# Mutating a nanobody against an acidic, aromatic face of ClpS

How does a binder grip a surface where aromatic rings sit beside carboxylates? The rings offer nonpolar area to bury, while the acids are costly to pull out of water unless they find a polar partner. That was the problem posed by a mostly helical site on this target, a ClpS core domain-containing adaptor protein from the Bacteroidota/Chlorobiota group.

Target sequence: MSTEEKLQPGQDAVVLKEQSLVLFNDHENSFDFVIDVLCAVCNHNEEQAEQCAWITHYKGKCQIMSGSYEQLREKADLILDVGLTVEIQ

Starting nanobody (VHH): QVQLQESGGGLVQAGGSLRLSCAASGGTSSIRIMAWFRQAPGKAREFAAGISVLSGFTDYEDSVKGRFTISRDNAKNTMYLQMNSLKPEDTAVYYCAAARSIDGGFMSNGEHYDYWGKGTQVTVSS

Here is the predicted structure of the unmutated complex.
Amino acid sequence: MSTEEKLQPGQDAVVLKEQSLVLFNDHENSFDFVIDVLCAVCNHNEEQAEQCAWITHYKGKCQIMSGSYEQLREKADLILDVGLTVEIQ
Amino acid sequence: QVQLQESGGGLVQAGGSLRLSCAASGGTSSIRIMAWFRQAPGKAREFAAGISVLSGFTDYEDSVKGRFTISRDNAKNTMYLQMNSLKPEDTAVYYCAAARSIDGGFMSNGEHYDYWGKGTQVTVSS
Repeated sequence: MSTEEKLQPGQDAVVLKEQSLVLFNDHENSFDFVIDVLCAVCNHNEEQAEQCAWITHYKGKCQIMSGSYEQLREKADLILDVGLTVEIQ
Repeated sequence: QVQLQESGGGLVQAGGSLRLSCAASGGTSSIRIMAWFRQAPGKAREFAAGISVLSGFTDYEDSVKGRFTISRDNAKNTMYLQMNSLKPEDTAVYYCAAARSIDGGFMSNGEHYDYWGKGTQVTVSS
């Protein structure tokens, strides 16, 4: 019978802290460009990416990923580099 | 060449329901959004509801929100408009429209839709 591993204090706090990567509408980029970026960087399928683009257009913003800060920072940098506006929240 | 054919219009009493259909044929793989527009006598044609083909995202004109439901059967390339709690002011010719681009959203002014049906009459009596 397996023994569950005990978590050490402080060692997993950063890993367990779930943050959100949020895309903001900027009116400068086409839906198709946004869709392509989400598919390439966030591993969205086309349906998921299009839904995010629609939500962003109509609601002003959309959560596109969740994860630890370290996981999200690399993705955020890539997305910012191509001219889209994202924040880790 | 995309063709759009509406059906399901007719005469109905206030408070009643109707379901409109719009069958798309031809080069339908290029269609990104579909929408219903309506034109009452003596008025401009106006957006009623829209749906994105791939993701199913929908939006509605405020006066029909909560009473009308747009849906689509991807396998049949057919869009539907379920109209409940109908009012005399819903009397109009209803047009199916489709566009190849999703940029700018549903484009409620109608100018950027590439394909239009001939329309189907809905008449709501008091």

Every structure and binding outcome here came from computer modelling, so all are predictions and none was measured. Residues are numbered sequentially along each chain, without an antibody numbering scheme.

At the start, the binder's CDR1 formed salt bridges from Arg32 to target Asp32 and Glu50, and placed Ile33 against target Trp54. CDR2 ran along the target helix from Glu46 to Tyr58, while CDR3 reached target Ser30, Phe31, Glu50, Trp54 and Tyr58. Each variant was made from, and compared with, the best design up to that point, called the reference.

## Phe106Leu

Binder Phe106, in CDR3, rested against target Trp54 and Tyr58 and hydrogen-bonded to Tyr58 through its backbone. With leucine there, the design ranked worse. Leu106 still met Trp54 but lost both interactions with Tyr58, which suggested that the broader ring was needed to span the two aromatics. Phenylalanine stayed.

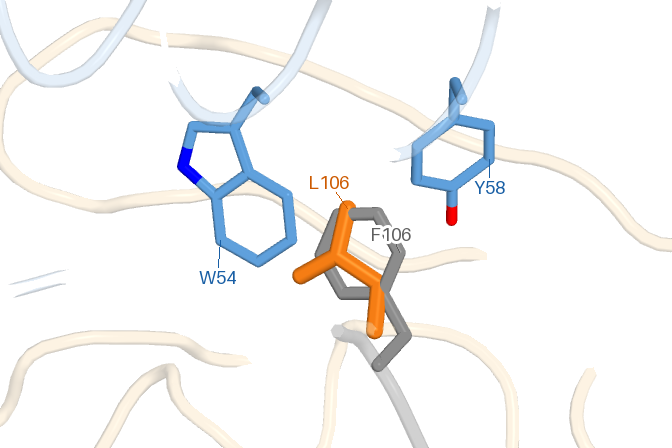
Phe106Leu beside target Trp54 and Tyr58, with the old side chain gray, the new one orange and target residues blue. Dashes in these pictures mark polar contacts in a single prediction; the description keeps to bonds found in a majority of the models.

## Gly104Ser

Also in CDR3, binder Gly104 only grazed target Phe31 and His57. Changing it to serine left the ranking about level. Ser104 found no lasting partner, though other binder residues shifted: Ser52 and Asp59 gained hydrogen bonds to target Trp54 and Tyr58, respectively, and Phe106 traded target Trp54 for His57. These changes may have cancelled out, and the mutation was not kept.

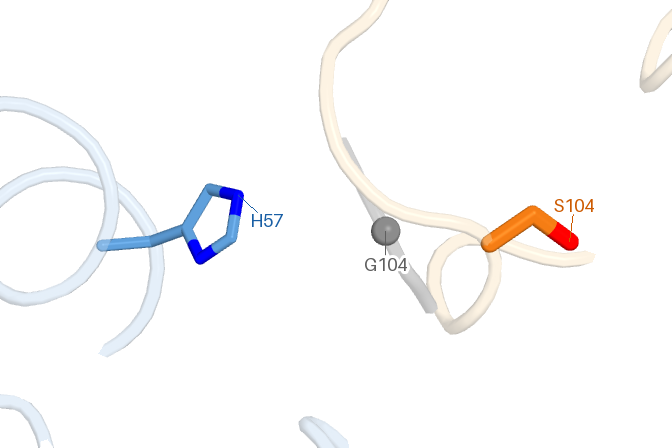
Gly104Ser with target His57.

## Asp59Leu

Binder Asp59, in CDR2, lay against target Tyr58. The leucine variant was more likely to bind, by the model, and became the reference. Leu59 touched the same tyrosine, so the gain probably came from the nature of the contact. A hydrocarbon side chain can cover an aromatic ring without the cost of partly desolvating a charge.

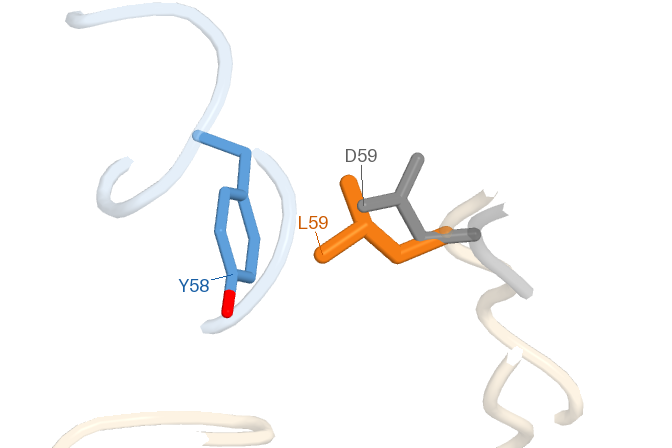
Asp59Leu next to target Tyr58.

## Phe57Leu

The ring of binder Phe57, in CDR2, contacted target Gln51, Trp54, Ile55 and Tyr58. Leucine in its place ranked far worse. The nanobody adopted a different pose, with Leu57 against target Phe33, Asp36, Val37 and Val82. The ring had apparently helped hold the original arrangement, and it was retained.

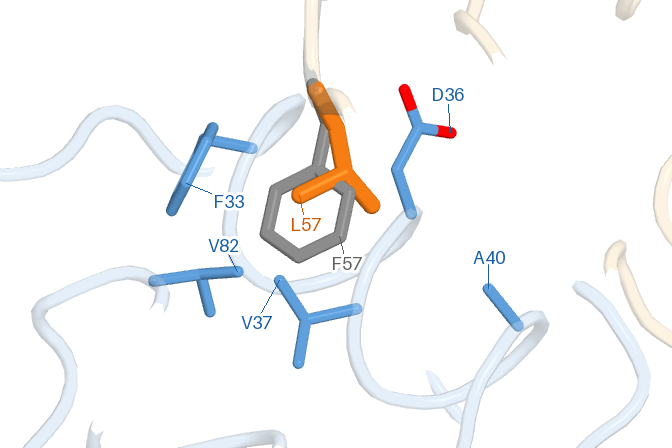
Phe57Leu near target Phe33, Asp36, Val37, Ala40 and Val82, with the old binder superimposed on the new pose.

## Leu54Arg

Binder Leu54, in CDR2, nestled against target Glu46, Glu47 and Glu50. Arginine made the design far less likely to bind, by the model, and was dropped. Arg54 formed salt bridges with target Asp32, Asp36 and Glu46, but in a different pose. Pairing those charges seemingly did not make up for losing the original fit, in which leucine may have covered the glutamates' nonpolar stems.

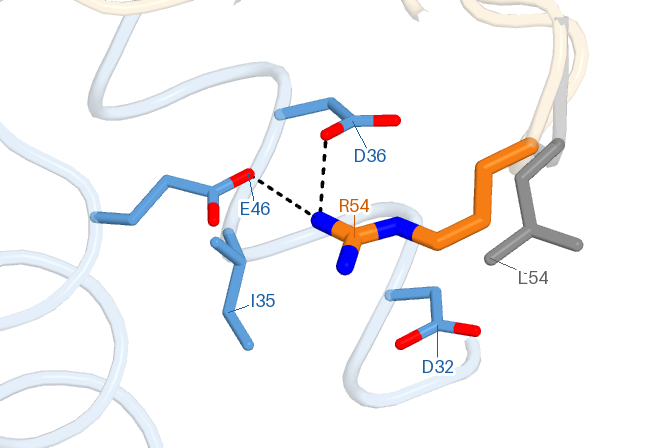
Leu54Arg among target Asp32, Ile35, Asp36 and Glu46, with the old binder overlaid on the new pose.

## Ser55Met

Binder Ser55, in CDR2, sat against target Glu50 and Gln51 and hydrogen-bonded to Gln51. The methionine variant ranked far worse and was discarded. The model could not place it reliably, so there were no new contacts to interpret. A longer side chain with no hydroxyl plausibly suited this close, polar spot poorly.

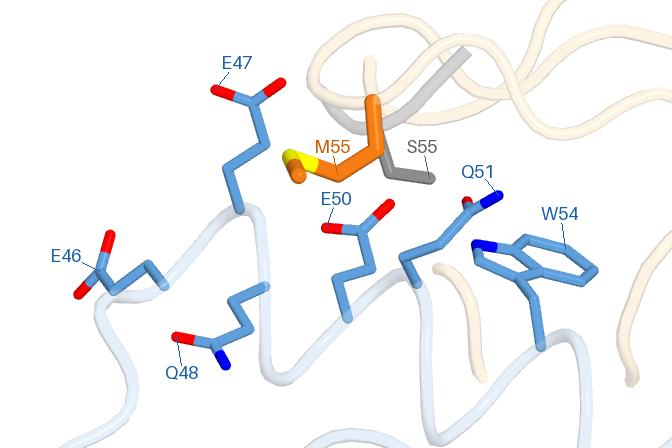
Ser55Met overlaid on the earlier design's pose, near target Glu46, Glu47, Gln48, Glu50, Gln51 and Trp54.

## Phe57Met

Methionine was next substituted for binder Phe57, the ring touching target Gln51, Trp54, Ile55 and Tyr58. The result ranked far worse, leaving the reference unchanged. Met57 reached Gln51 and Trp54 but neither Ile55 nor Tyr58, and binder Ser55 lost its hydrogen bond to Gln51. As with leucine, hydrophobicity without a broad, flat shape seemed insufficient.

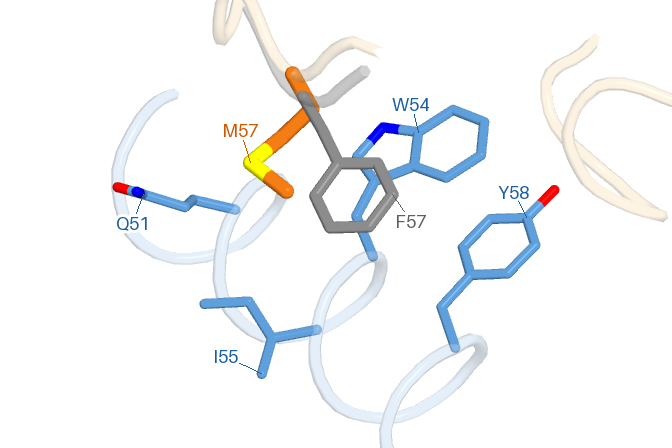
Phe57Met with target Gln51, Trp54, Ile55 and Tyr58.

## Phe57Tyr

This mutation added a hydroxyl to binder Phe57, where it lay across target Gln51, Trp54, Ile55 and Tyr58. It ranked better and was carried forward with Leu59 as the new reference. Tyr57 preserved all those contacts, consistent with a need for an aromatic ring. No new hydrogen bond appeared for the hydroxyl, so the contacts did not explain its advantage over phenylalanine.

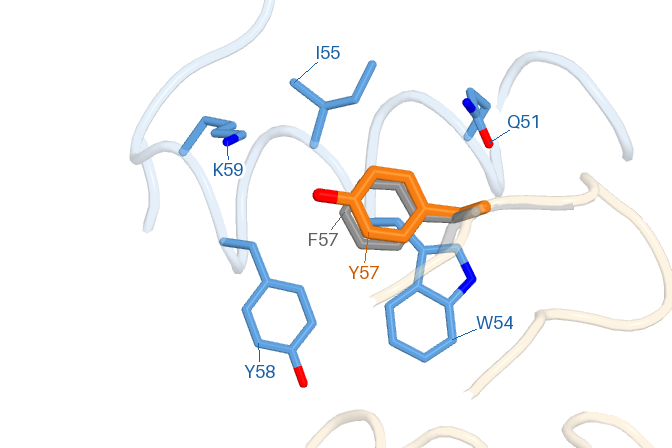
Phe57Tyr with target Gln51, Trp54, Ile55, Tyr58 and Lys59.

## Ser55Arg

In this reference, binder Ser55 touched target Glu50 and Gln51, hydrogen-bonding to Gln51 and, through its backbone, to Glu50. An arginine there was far less likely to bind, by the model, and was rejected. No dependable pose emerged. Despite the nearby acids, arginine fared like methionine, pointing to a shortage of room.

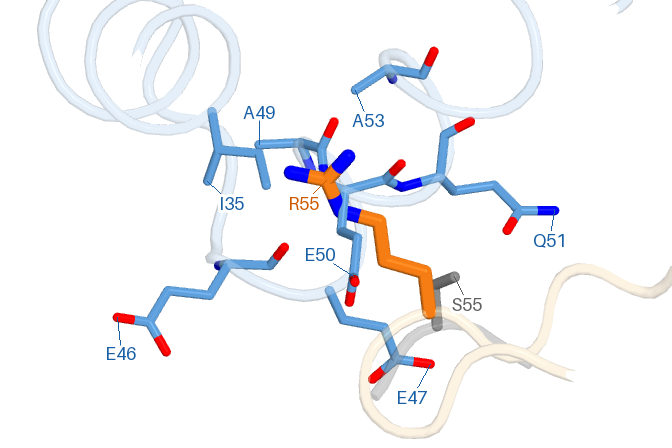
Ser55Arg superimposed on the earlier design's pose, near target Ile35, Glu46, Glu47, Ala49, Glu50, Gln51 and Ala53.

## Ser55Gly

Glycine removed the side chain of binder Ser55, which had met target Glu50 and Gln51. This variant ranked worse, so serine remained. Gly55 merely brushed target Glu47 and Gln51, and binder Ser52 also lost its hydrogen bonds to target Glu50 and Trp54. Small size alone was thus not enough, and serine probably supported a local hydrogen-bond network.

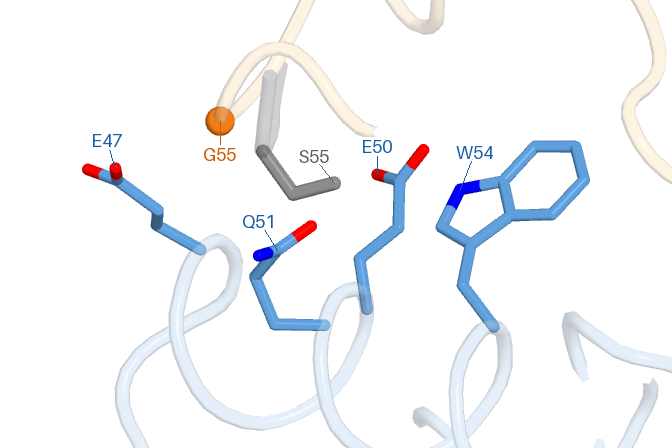
Ser55Gly with target Glu47, Glu50, Gln51 and Trp54.

## Gly105Tyr

Binder Gly105, in CDR3, made only glancing contact with target Phe31, Trp54, His57 and Tyr58. Introducing tyrosine gave a design that ranked far worse and was set aside. Tyr105 did settle against Phe31, Trp54 and His57, so added contact was no guarantee of improvement. The loop may have depended on glycine's small size or backbone freedom.

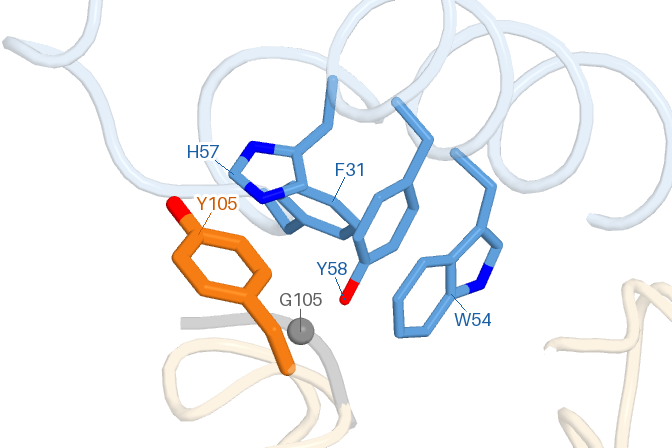
Gly105Tyr amid target Phe31, Trp54, His57 and Tyr58.

## Leu54Arg in the Tyr57 background

Arginine again replaced binder Leu54, which still lay against target Glu46, Glu47 and Glu50. The variant ranked worse and was not adopted. This time Arg54 stayed by Glu46 and Glu50, forming a salt bridge with Glu50 but losing Glu47. Binder Arg32 already paired with Glu50 in the reference, so another positive charge may have added too little to offset the loss of leucine's fit.

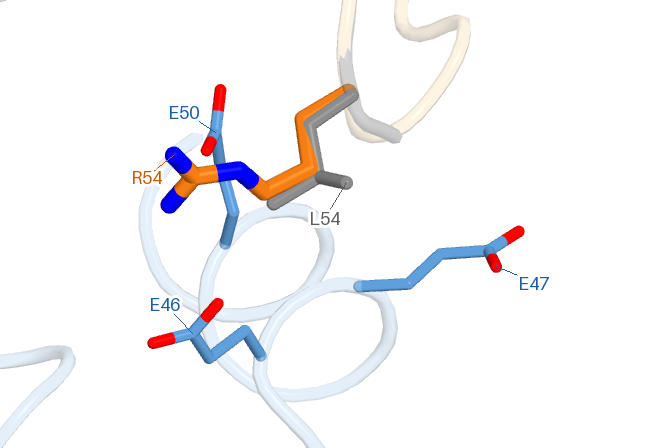
Leu54Arg beside target Glu46, Glu47 and Glu50.

## Gly105Ser

Serine was a smaller addition at binder Gly105, which skimmed target Phe31, Trp54, His57 and Tyr58. By the model, it was less likely to bind, and glycine was kept. Ser105 contacted Trp54 and His57 and hydrogen-bonded to Tyr58. The setback despite this bond suggested that even a small side chain strained the loop.

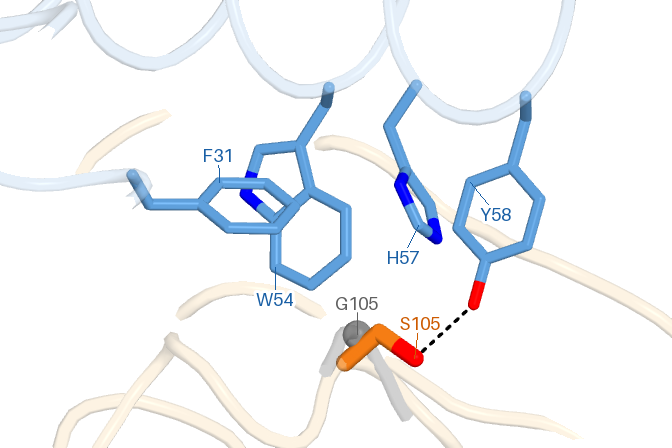
Gly105Ser with target Phe31, Trp54, His57 and Tyr58.

## Gly105Arg

Arginine then took the place of binder Gly105 and its faint contacts with the target's aromatic cluster. The design ranked far worse and went no further. Arg105 leaned on target His57. Binder Phe106 moved from target Trp54 to His57, while binder Met107 took over the Trp54 contact and the backbone hydrogen bond to target Tyr58. The loop appeared to have slipped to accommodate the bulk.

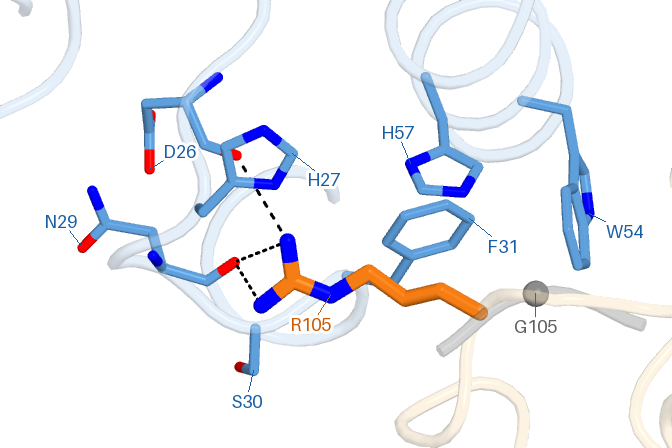
Gly105Arg near target Asp26, His27, Asn29, Ser30, Phe31, Trp54 and His57.

## Leu54Glu

This mutation put an acid at binder Leu54, facing target Glu46, Glu47 and Glu50. Binding became far less likely, by the model, and leucine stayed. The complex had no trustworthy pose. Repulsion between carboxylates was a likely contributor, although the arginine variants showed that the opposite charge did not beat leucine either.

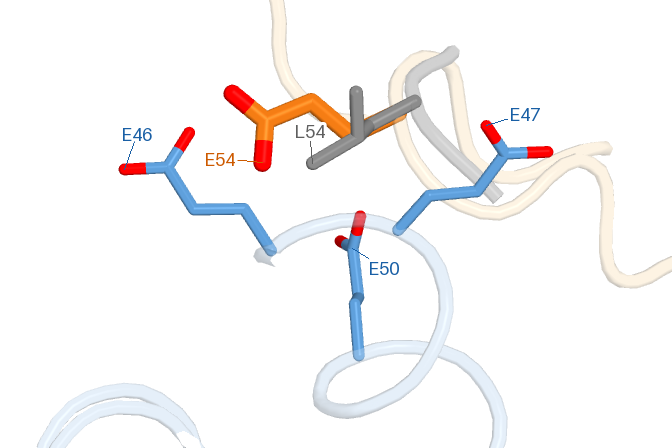
Leu54Glu overlaid on the earlier design's pose, by target Glu46, Glu47 and Glu50.

## Leu59Asp

Binder Leu59, resting on target Tyr58, was changed back to aspartate. The reversion ranked worse and was not kept. Asp59 scarcely reached the ring, supporting the idea that a nonpolar side chain suited it better, with either phenylalanine or tyrosine at binder position 57.

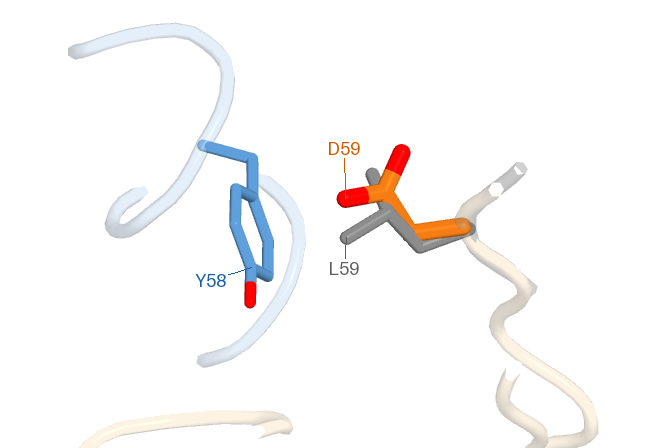
Leu59Asp next to target Tyr58.

## Gly104Ala

Alanine added a methyl group to binder Gly104, which lightly touched target Phe31 and His57. It ranked far worse and was discarded. Ala104 held no persistent target contact, while binder Asp103 gained one with Phe31. The contacts did not explain the drop, and a simple need for glycine would not fit the tolerance of serine in the starting design.

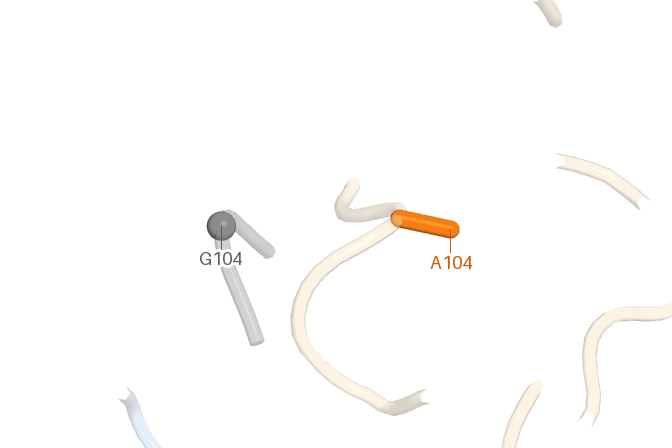
Gly104Ala with the old binder superimposed on the new pose and no target residue near enough to draw.

## The final design and what the target wants

The best design combined Asp59Leu and Phe57Tyr. It ranked far better than the start, with moderate confidence in its predicted interface.

Final sequence: QVQLQESGGGLVQAGGSLRLSCAASGGTSSIRIMAWFRQAPGKAREFAAGISVLSGYTLYEDSVKGRFTISRDNAKNTMYLQMNSLKPEDTAVYYCAAARSIDGGFMSNGEHYDYWGKGTQVTVSS

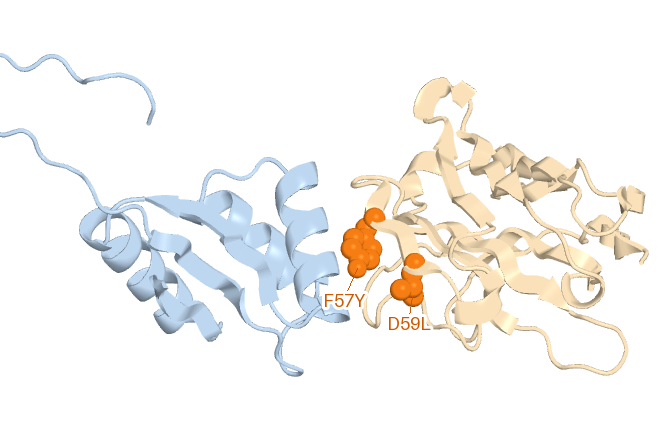
The final complex, with the target pale blue, the binder pale orange and the side chains that differ from the start as orange spheres.

The predictions favored aromatic and nonpolar cover for the target's Trp54 and Tyr58 patch: a ring at binder position 57, preferably tyrosine, with phenylalanine at 106 and leucine at 59. Against the target's glutamates, they favored leucine at binder position 54 and a small, hydrogen-bonding serine at 55. Glycine did best at 105 and was a safe choice at 104. Binder Arg32, Ile33, Ser52, Ile102 and Asp103 also formed part of the interface, but were never mutated.

The predictions argued against aliphatic replacements for the binder's rings, charges at 54, long side chains or glycine at 55, aspartate at 59, alanine at 104 and added bulk at 105. Acidic as this target was, none of the added arginines improved predicted binding.